# Substitutions in a minibinder against a Kytococcus acyl dehydratase

## The starting design and its interface

The starting design was a 73-residue minibinder modelled against an acyl dehydratase from Kytococcus. None of the binders was made or assayed; all structures and binding effects were computed.

Target sequence: MTPQDTPAASPGTLAERVSGRRWTLSDPYQVARPAIRDFARAVGATHPLHHHVESAVAAGYGDLVAPPTFVVKVTQAADFLMLADPDLGIRLQNVVHGAQAFTHERPVVAGDELTATTEVTSAKMVGTTCMLSLSTQVRDAADELVATGTSTLVIATTPEPAPEGAGSAPDAAPAAGKDA

Starting binder sequence: MPRTIPGEPRNIRVPAWETRVLQFYRLAYAAAAARGEDPTEVADTDPDAWDRIVRAAAERPLEGLSVEIRYVD

Structure prediction before any mutation:
């Protein structure tokens, strides 16, 4: 049944469904020295602050210093609560990650207990594609802001599943990065 | 406690290799979560998980993600 040229009615688009919503991790992430060291090796971060507690303490930190991208472990966990929310109907194969930034109030150190809350700061439909901007605040056990992650996502939405055997092939262009 | 890392610029452009590792970490996280597994376990309790992520990043470049870091005064 197709009402009058309107392909979908309320509650509307993905952009409308995400607006004003927040997603918060229920359990804090415990930052441990082995996780910092393993991450540092994986990303090629060789600075002694990431590997030697004595060096970090001599520099004035309480413990090993995480590389600046380490916070992705916490921001991704919170962002995924949004991506997995059944109200949104997001299929992960339709998500393209466009940009990522992290702003640190202070470095993350071993011993931190981190929580995170993701909020959608911008949502716009371009045809059936949803352009999202996310802001994820990372806070310590004292509820003080440690870092903020910002992400841009491009999400293809389908108003309804296509009938099986429809002629559209799923060979769309590879996930596109764009130079800024 | 210092608010920045000594000797590091306050604005850091993340190298392309590290950006790819982060992209593959995010994919691995999403896959674990989609299977109903605890996604916080990715790479924390499996010593081979980072090796798999790094190997995937070396074998298949993903497009276009830029990652920027800023430390606030």
């Amino acid at each position: 049944m197709t009402p009058q040229d309107t392909p979908a009615a309320s509650p509307g688009t993905l952009a409308e469904r995400v607006s004003g919503r927040r997603w918060t991790l229920s359990d804090p992430y415990q930052v441990a020295r082995p996780a910092i060291r393993d991450f540092a090796r994986a990303v090629g971060a060789t600075h002694p602050l990431h590997h030697h507690v004595e060096s970090a303490v001599a520099a004035g930190y309480g413990d090993l210093v995480a590389p600046p991208t380490f916070v992705v472990k916490v921001t991704q966990a919170a962002d995924f609560l949004m991506l997995a929310d059944p109200d949104l109907g997001i299929r992960l194969q339709n998500v393209v990650h466009g940009a990522q930034a992290f702003t640190h109030e202070r470095p993350v150190v071993a011993g931190d207990e981190l929580t995170a809350t993701t909020e959608v700061t911008s949502a716009k439909m371009v045809g059936t594609t949803c352009m999202l901007s996310l802001s994820t605040q990372v806070r310590d056990a004292a509820d003080e802001l440690v870092a903020t992650g910002t992400s841009t996502l491009v999400i293809a939405t389908t108003p309804e599943p296509a009938p099986e055997g429809a002629g559209s092939a799923p060979d769309a262009a590879p996930a596109a990065g764009k130079d800024a | 406690m210092p608010r920045t890392i000594p000797g590091e610029p306050r604005n850091i452009r993340v190298p392309a290799w590290e950006t790819r590792v982060l992209q593959f970490y995010r994919l691995a996280y999403a896959a674990a979560a989609a299977r109903g597994e605890d996604p916080t376990e990715v790479a924390d309790t499996d010593p081979d998980a980072w090796d798999r992520i790094v190997r995937a990043a070396a074998e298949r470049p993903l497009e276009g993600l830029s990652v920027e870091i800023r430390y606030v005064d």

The binder's first helix lay along the target helix bearing Thr69, Val72, Lys73, Gln76 and Phe80. Its second strand and the following loop formed backbone hydrogen bonds with target Gln100, Phe102 and His104, while its N-terminal loop rested against target Tyr61. Binder Asp44, in the second helix, reached target Tyr29 and Lys73, and the third helix covered target Phe39 and Ala42.

Each round altered the baseline, meaning the best design up to that point, and was compared with it.

## Helical contacts, loops and the paired strand

In round 1, the W50H variant underperformed the baseline in predicted binding. Trp50, in the binder's third helix, had rested on target Phe39 and Ala42. The variant could not be placed reliably, but a smaller, more polar ring would probably cover this hydrophobic patch less well.

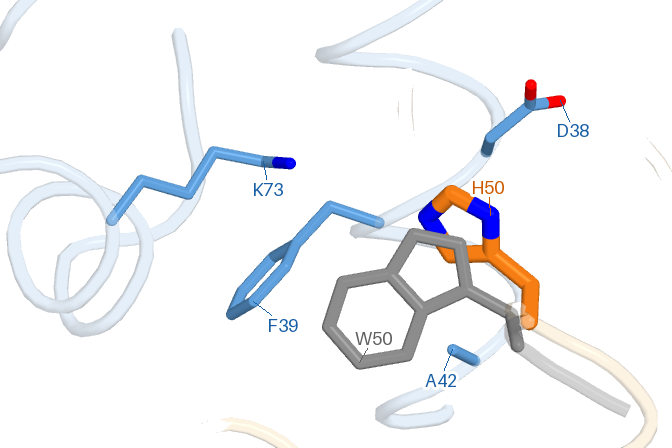
W50H, with the old side chain in gray, the new one in orange, and target Asp38, Phe39, Ala42 and Lys73 in blue. In every panel, a dashed line is a polar contact in that particular model; a bond that most other predictions lack is treated as absent in the text.

In round 2, G64E gave a weaker binder by the model's reckoning. Gly64, in the loop before the binder's second strand, had only grazed target Gly98, and the variant had no dependable binding geometry. The loop may have needed glycine's backbone flexibility.

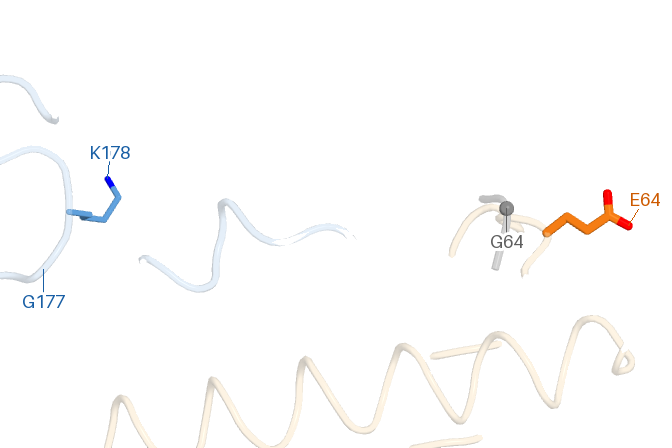
G64E, shown with target Gly177 and Lys178.

For P2Y, in round 3, the predicted outcome was a loss of affinity. Pro2, in the binder's N-terminal loop, had lain against target Gly60 and Tyr61. A bulky aromatic ring may have fitted poorly there, although the modelled complex was too uncertain to show this.

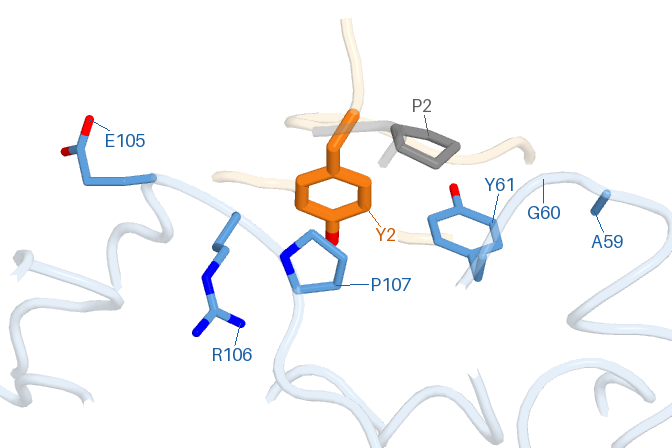
P2Y, shown with target Ala59, Gly60, Tyr61, Glu105, Arg106 and Pro107.

Round 4 combined V14L/S66Y, and the computed effect on binding was unfavorable. Binder Val14, in a loop, had touched target Thr69, while Ser66, in the binder's second strand, had paired with the backbone of target Gln100. No trustworthy pose emerged, and neither substitution could be blamed individually.

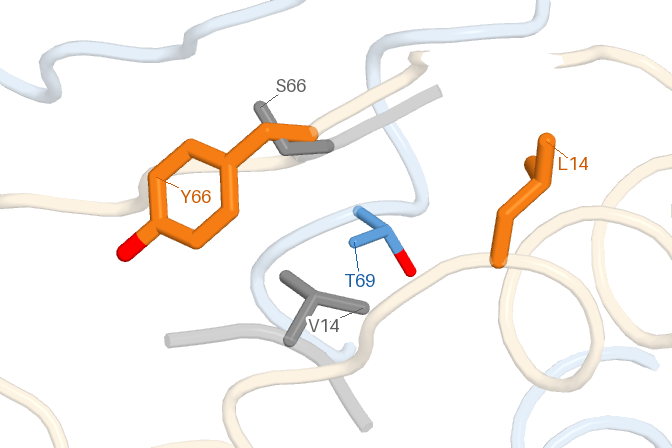
V14L/S66Y, shown with target Thr69.

In round 5, R26Q/R70W fell far below the baseline in predicted binding. Arg26, in the binder's first helix, had contacted target Gln76 and His97. Arg70, in its second strand, had formed backbone hydrogen bonds with target Phe102 and His104 and leaned on Thr103. The variant's placement was unresolved, and the two effects could not be separated.

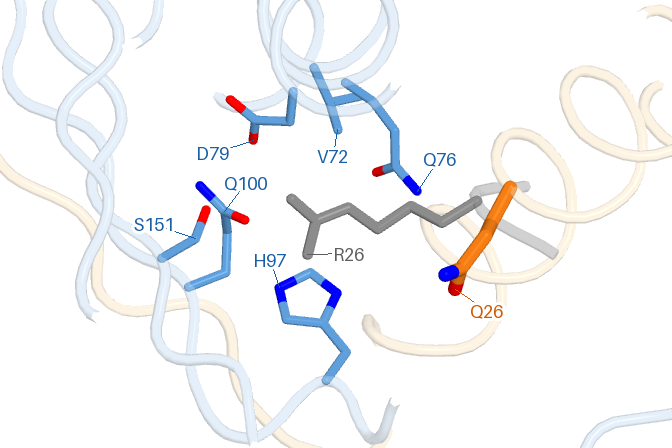
R26Q, shown with target Val72, Gln76, Asp79, His97, Gln100 and Ser151.

In round 6, the model judged the I12F variant a far stronger binder, and it became the baseline. Ile12, in the binder's first strand, had sat against target Pro68, which Phe12 only skimmed, so local contact did not explain the gain. Elsewhere, the backbone of binder Pro6 gained a hydrogen bond to target His47, binder Trp17 gained one to the backbone of target Ala42, and binder Val21 met the same alanine. The larger ring may have acted indirectly by adjusting how the binder sat.

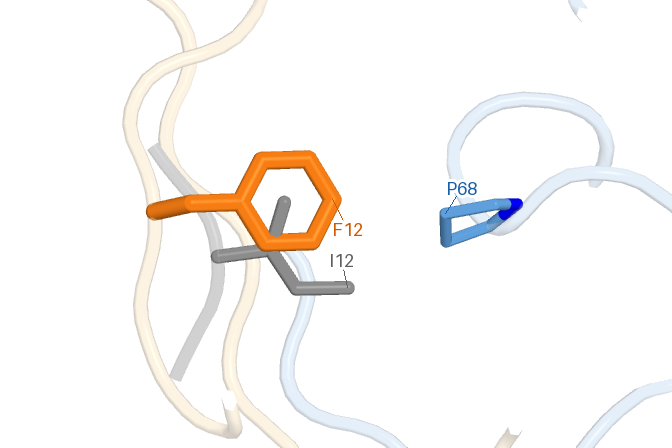
I12F, shown with target Pro68.

For P2R, in round 7, the prediction was essentially no change in affinity, and the substitution was not kept. Binder Arg2 retained contact with target Tyr61 and replaced proline's contact with Gly60 by a hydrogen bond to the backbone of target Ala59. Binder Met1 lost its contact with target Tyr61, so gains and losses may have cancelled.

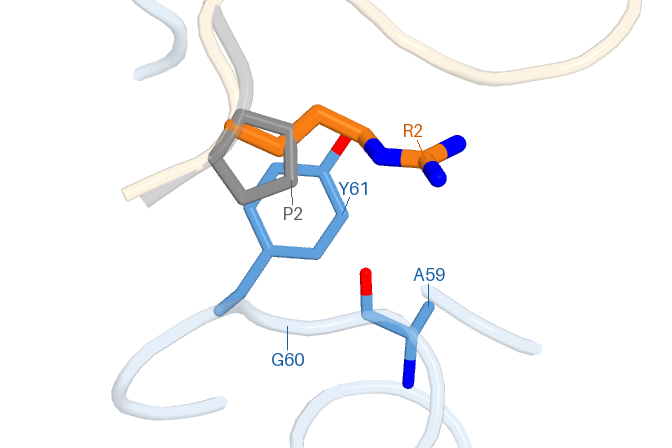
P2R, shown with target Ala59, Gly60 and Tyr61.

In round 8, V14K had a strongly unfavorable computed effect on binding. Binder Val14 had offered a compact nonpolar surface to target Thr69, and the lysine variant could not be positioned with confidence. Together with round 4, this suggested limited tolerance for longer side chains.

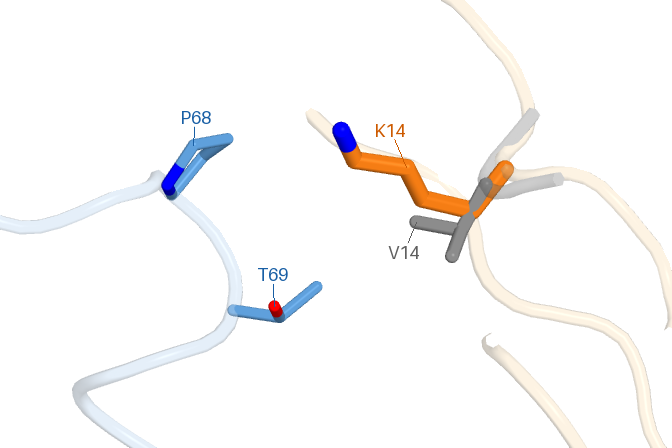
V14K, shown with target Pro68 and Thr69.

## The second helix and target Lys73

In round 9, D44P greatly underperformed the baseline in predicted binding. Binder Asp44 had touched and hydrogen-bonded to target Tyr29 and formed a salt bridge with Lys73, whereas proline made no stable contact and may also have strained the helix. Binder Trp17 gained contact with target Gly44 but lost its hydrogen bond to Ala42, and binder Arg26 lost one to target Gln100.

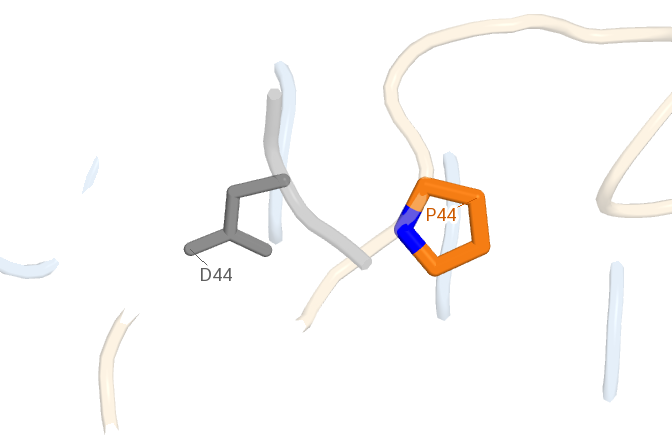
D44P, with the old binder superimposed on the new pose and no target residue near enough to be drawn.

In round 10, D44I was a far weaker binder by the model's estimate. Isoleucine reached target Phe39 but lacked aspartate's bonds to target Tyr29 and Lys73. A hydrophobic contact apparently could not replace them.

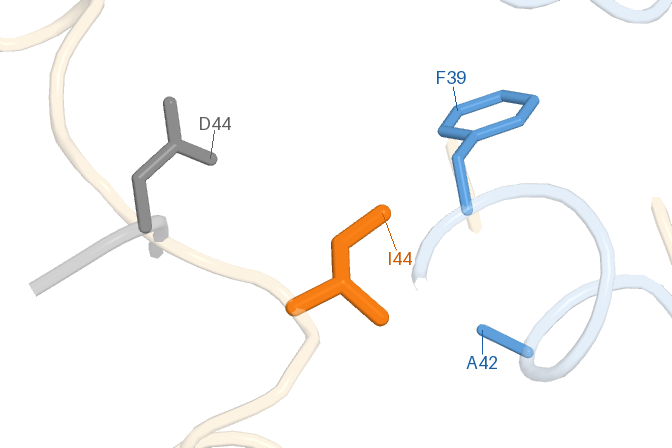
D44I, shown with target Phe39 and Ala42 and the old binder superimposed on the new pose.

For D44K, in round 11, a large loss of affinity was predicted. Lysine found no lasting partner and put a positive charge where aspartate had complemented target Lys73. All three replacements removed the same salt bridge and hydrogen bond, the likeliest shared cause, and binder Asp44 was retained.

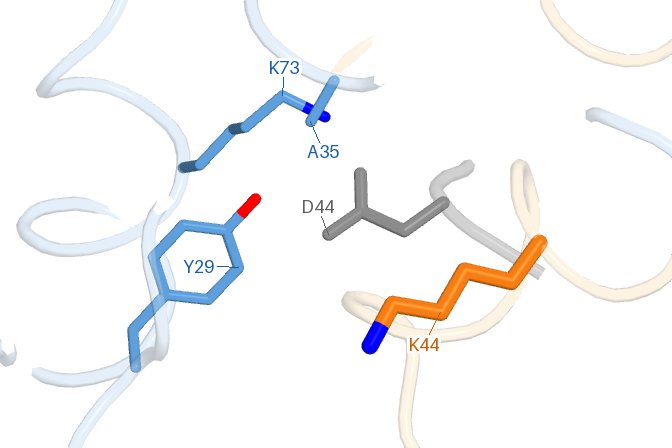
D44K, shown with target Tyr29, Ala35 and Lys73.

## The helical face and the chain termini

Round 12 combined R26F/A33L, with a favorable computed effect on binding, and both first-helix substitutions were carried forward. Binder Arg26 had hydrogen-bonded to target Gln76 and Gln100, whereas phenylalanine nestled against Gln76, Phe80 and Leu83. Binder Leu33 met target Phe80, as alanine had, and binder Tyr25 and Ala30 picked up contacts with target Gln76 and Phe80, respectively. Fuller coverage of this largely hydrophobic surface probably helped, although neither substitution was tested alone.

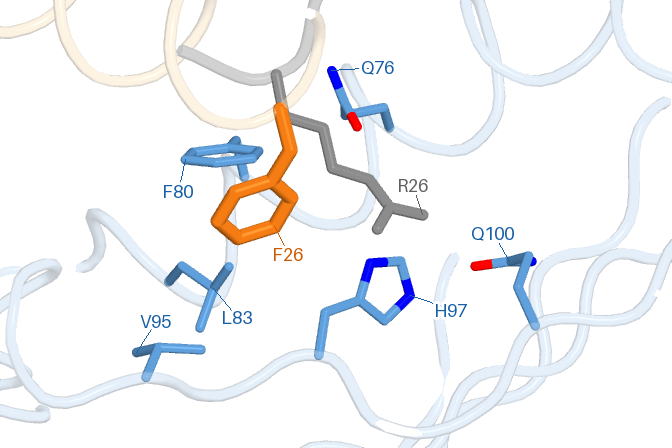
R26F, shown with target Gln76, Phe80, Leu83, Val95, His97 and Gln100.

In round 13, V72N paralleled the baseline in predicted binding and was not adopted. Near the binder's C terminus, asparagine preserved valine's backbone hydrogen bond with target His104 and its contact with Glu105, to which it added a hydrogen bond. Binder Phe26 also reached target Val95, and binder Ala30 and Leu33 reached target Leu92. The added contacts brought no evident benefit, perhaps because backbone pairing mattered most here.

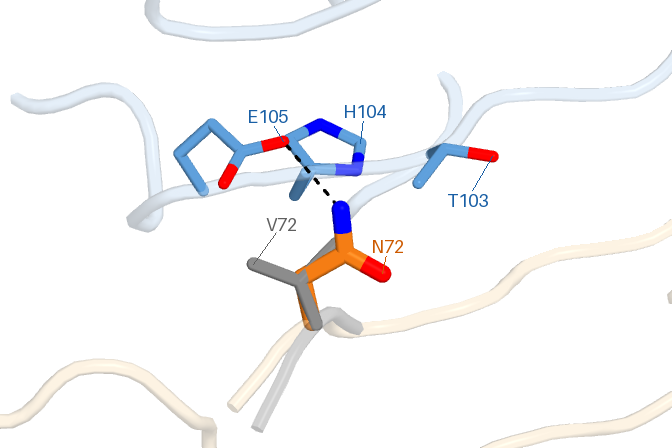
V72N, shown with target Thr103, His104 and Glu105.

In round 14, the model rated P2F/R3L a weaker binder. Binder Phe2 gave up proline's contacts with target Gly60 and Tyr61 and only brushed Glu105. Binder Leu3 lost arginine's salt bridge and hydrogen bond to target Glu105 and scarcely reached Tyr61 and Pro107. Binder Met1 also left target Tyr61 and Val109, and binder Pro6 lost its bond to target His47. The loop appeared to loosen, though either substitution could have been responsible.

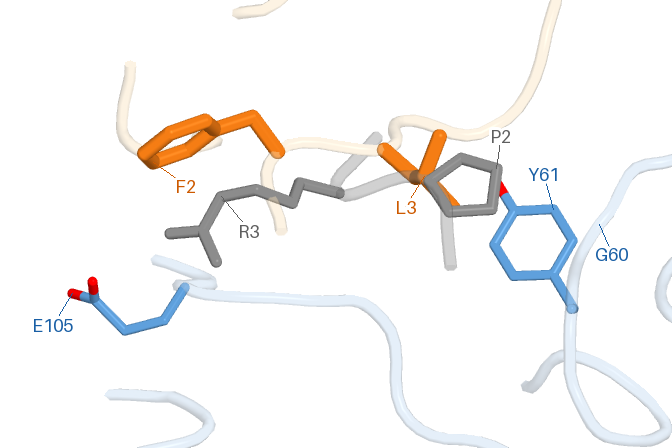
P2F/R3L, shown with target Gly60, Tyr61 and Glu105 and the old binder superimposed on the new pose.

For A43Y, in round 15, the predicted outcome was a gain of affinity, and the variant became the baseline. In the binder's second helix, both alanine and tyrosine made only glancing contact with target Lys73. However, binder Phe26 gained contacts with target Val95 and Leu153, and binder Ala30 with target Leu92. The benefit may have been indirect, but similar contacts had brought no gain in round 13, so its cause remained unclear.

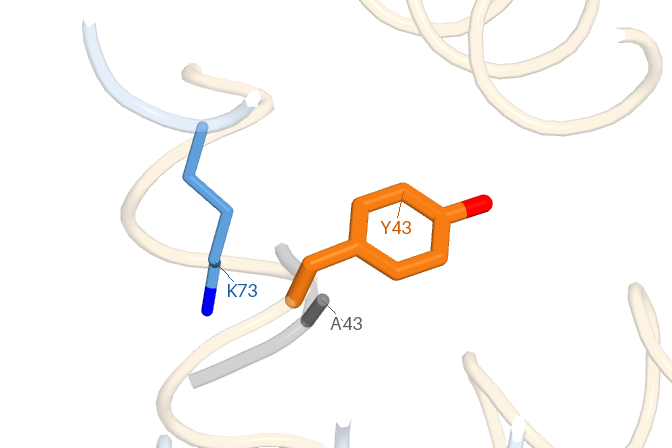
A43Y, shown with target Lys73.

In round 16, the computed effect of E18M on binding was strongly unfavorable. In the binder's first helix, methionine still touched target Val43 and Thr69 but lacked glutamate's hydrogen bond to the threonine. Binder Pro6 and Trp17 lost their hydrogen bonds to the target, and binder Val14 left target Thr69. New contacts from binder Ile5 to target Pro107 and binder Glu68 to target Ala101 did not compensate, suggesting that glutamate's polar interaction helped seat the surrounding region.

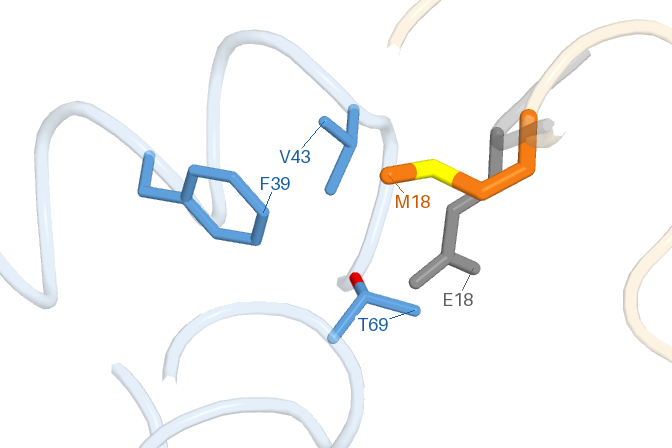
E18M, shown with target Phe39, Val43 and Thr69.

In round 17, F26Y roughly matched the baseline in predicted binding, and phenylalanine was retained. Binder Tyr26 kept contact with target Gln76, Phe80, Val95 and His97, but not Leu83 or Leu153. Either aromatic ring appeared sufficient.

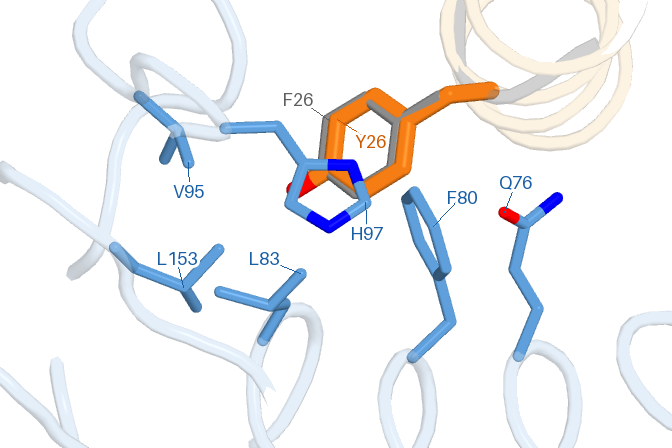
F26Y, shown with target Gln76, Phe80, Leu83, Val95, His97 and Leu153.

In round 18, Y29E gave a weaker binder according to the model. The binder's Tyr29, in its first helix, had spanned target Gln76, Ala77 and Phe80. Glutamate added a hydrogen bond to target Gln76 but lost Ala77, and binder Phe26 lost target Leu83. A broad ring probably suited this surface better than a charged group.

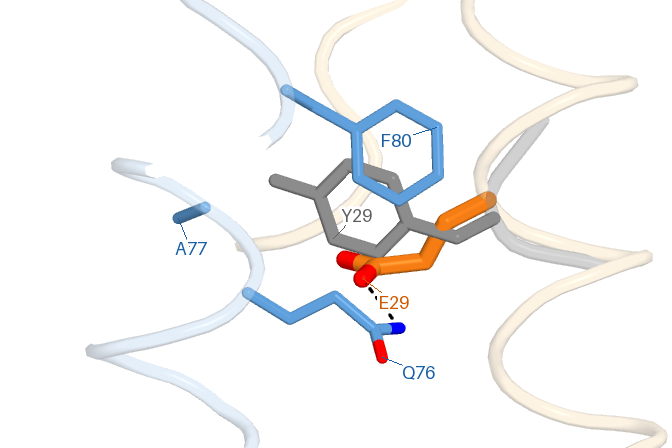
Y29E, shown with target Gln76, Ala77 and Phe80.

## The interface as a whole

The best design was the round 15 variant, I12F/R26F/A33L/A43Y. It ranked far above the starting design in predicted binding, and its interface was modelled with confidence.

Final binder sequence: MPRTIPGEPRNFRVPAWETRVLQFYFLAYAAALARGEDPTEVYDTDPDAWDRIVRAAAERPLEGLSVEIRYVD

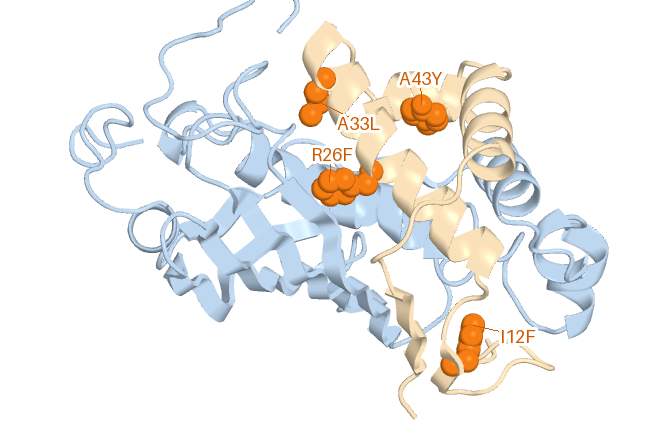
The final complex, with the target in pale blue, the binder in pale orange and the side chains that differ from the start as orange spheres.

The predictions favored a binder that paired its backbone with target Gln100, Phe102 and His104 and covered the surface around target Phe80 with hydrophobic side chains. On the binder, this meant phenylalanine or tyrosine at 26 and tyrosine at 29, accompanied by leucine at 33. Tryptophan at 50 suited target Phe39 and Ala42. Aromatic residues at binder positions 12 and 43 were also favored, despite little direct contact.

Two acidic binder residues were strongly preferred: Asp44, facing target Tyr29 and Lys73, and Glu18, facing target Thr69. Arginine at binder position 2 and asparagine at 72 were tolerated, but their extra hydrogen bonds gave no predicted advantage. The predictions argued against replacing either acid with a nonpolar residue or reversing the charge at 44, and against tyrosine at 2, lysine at 14, histidine at 50 and glutamate at 29 or 64. V14L/S66Y, R26Q/R70W and P2F/R3L were disfavored as pairs.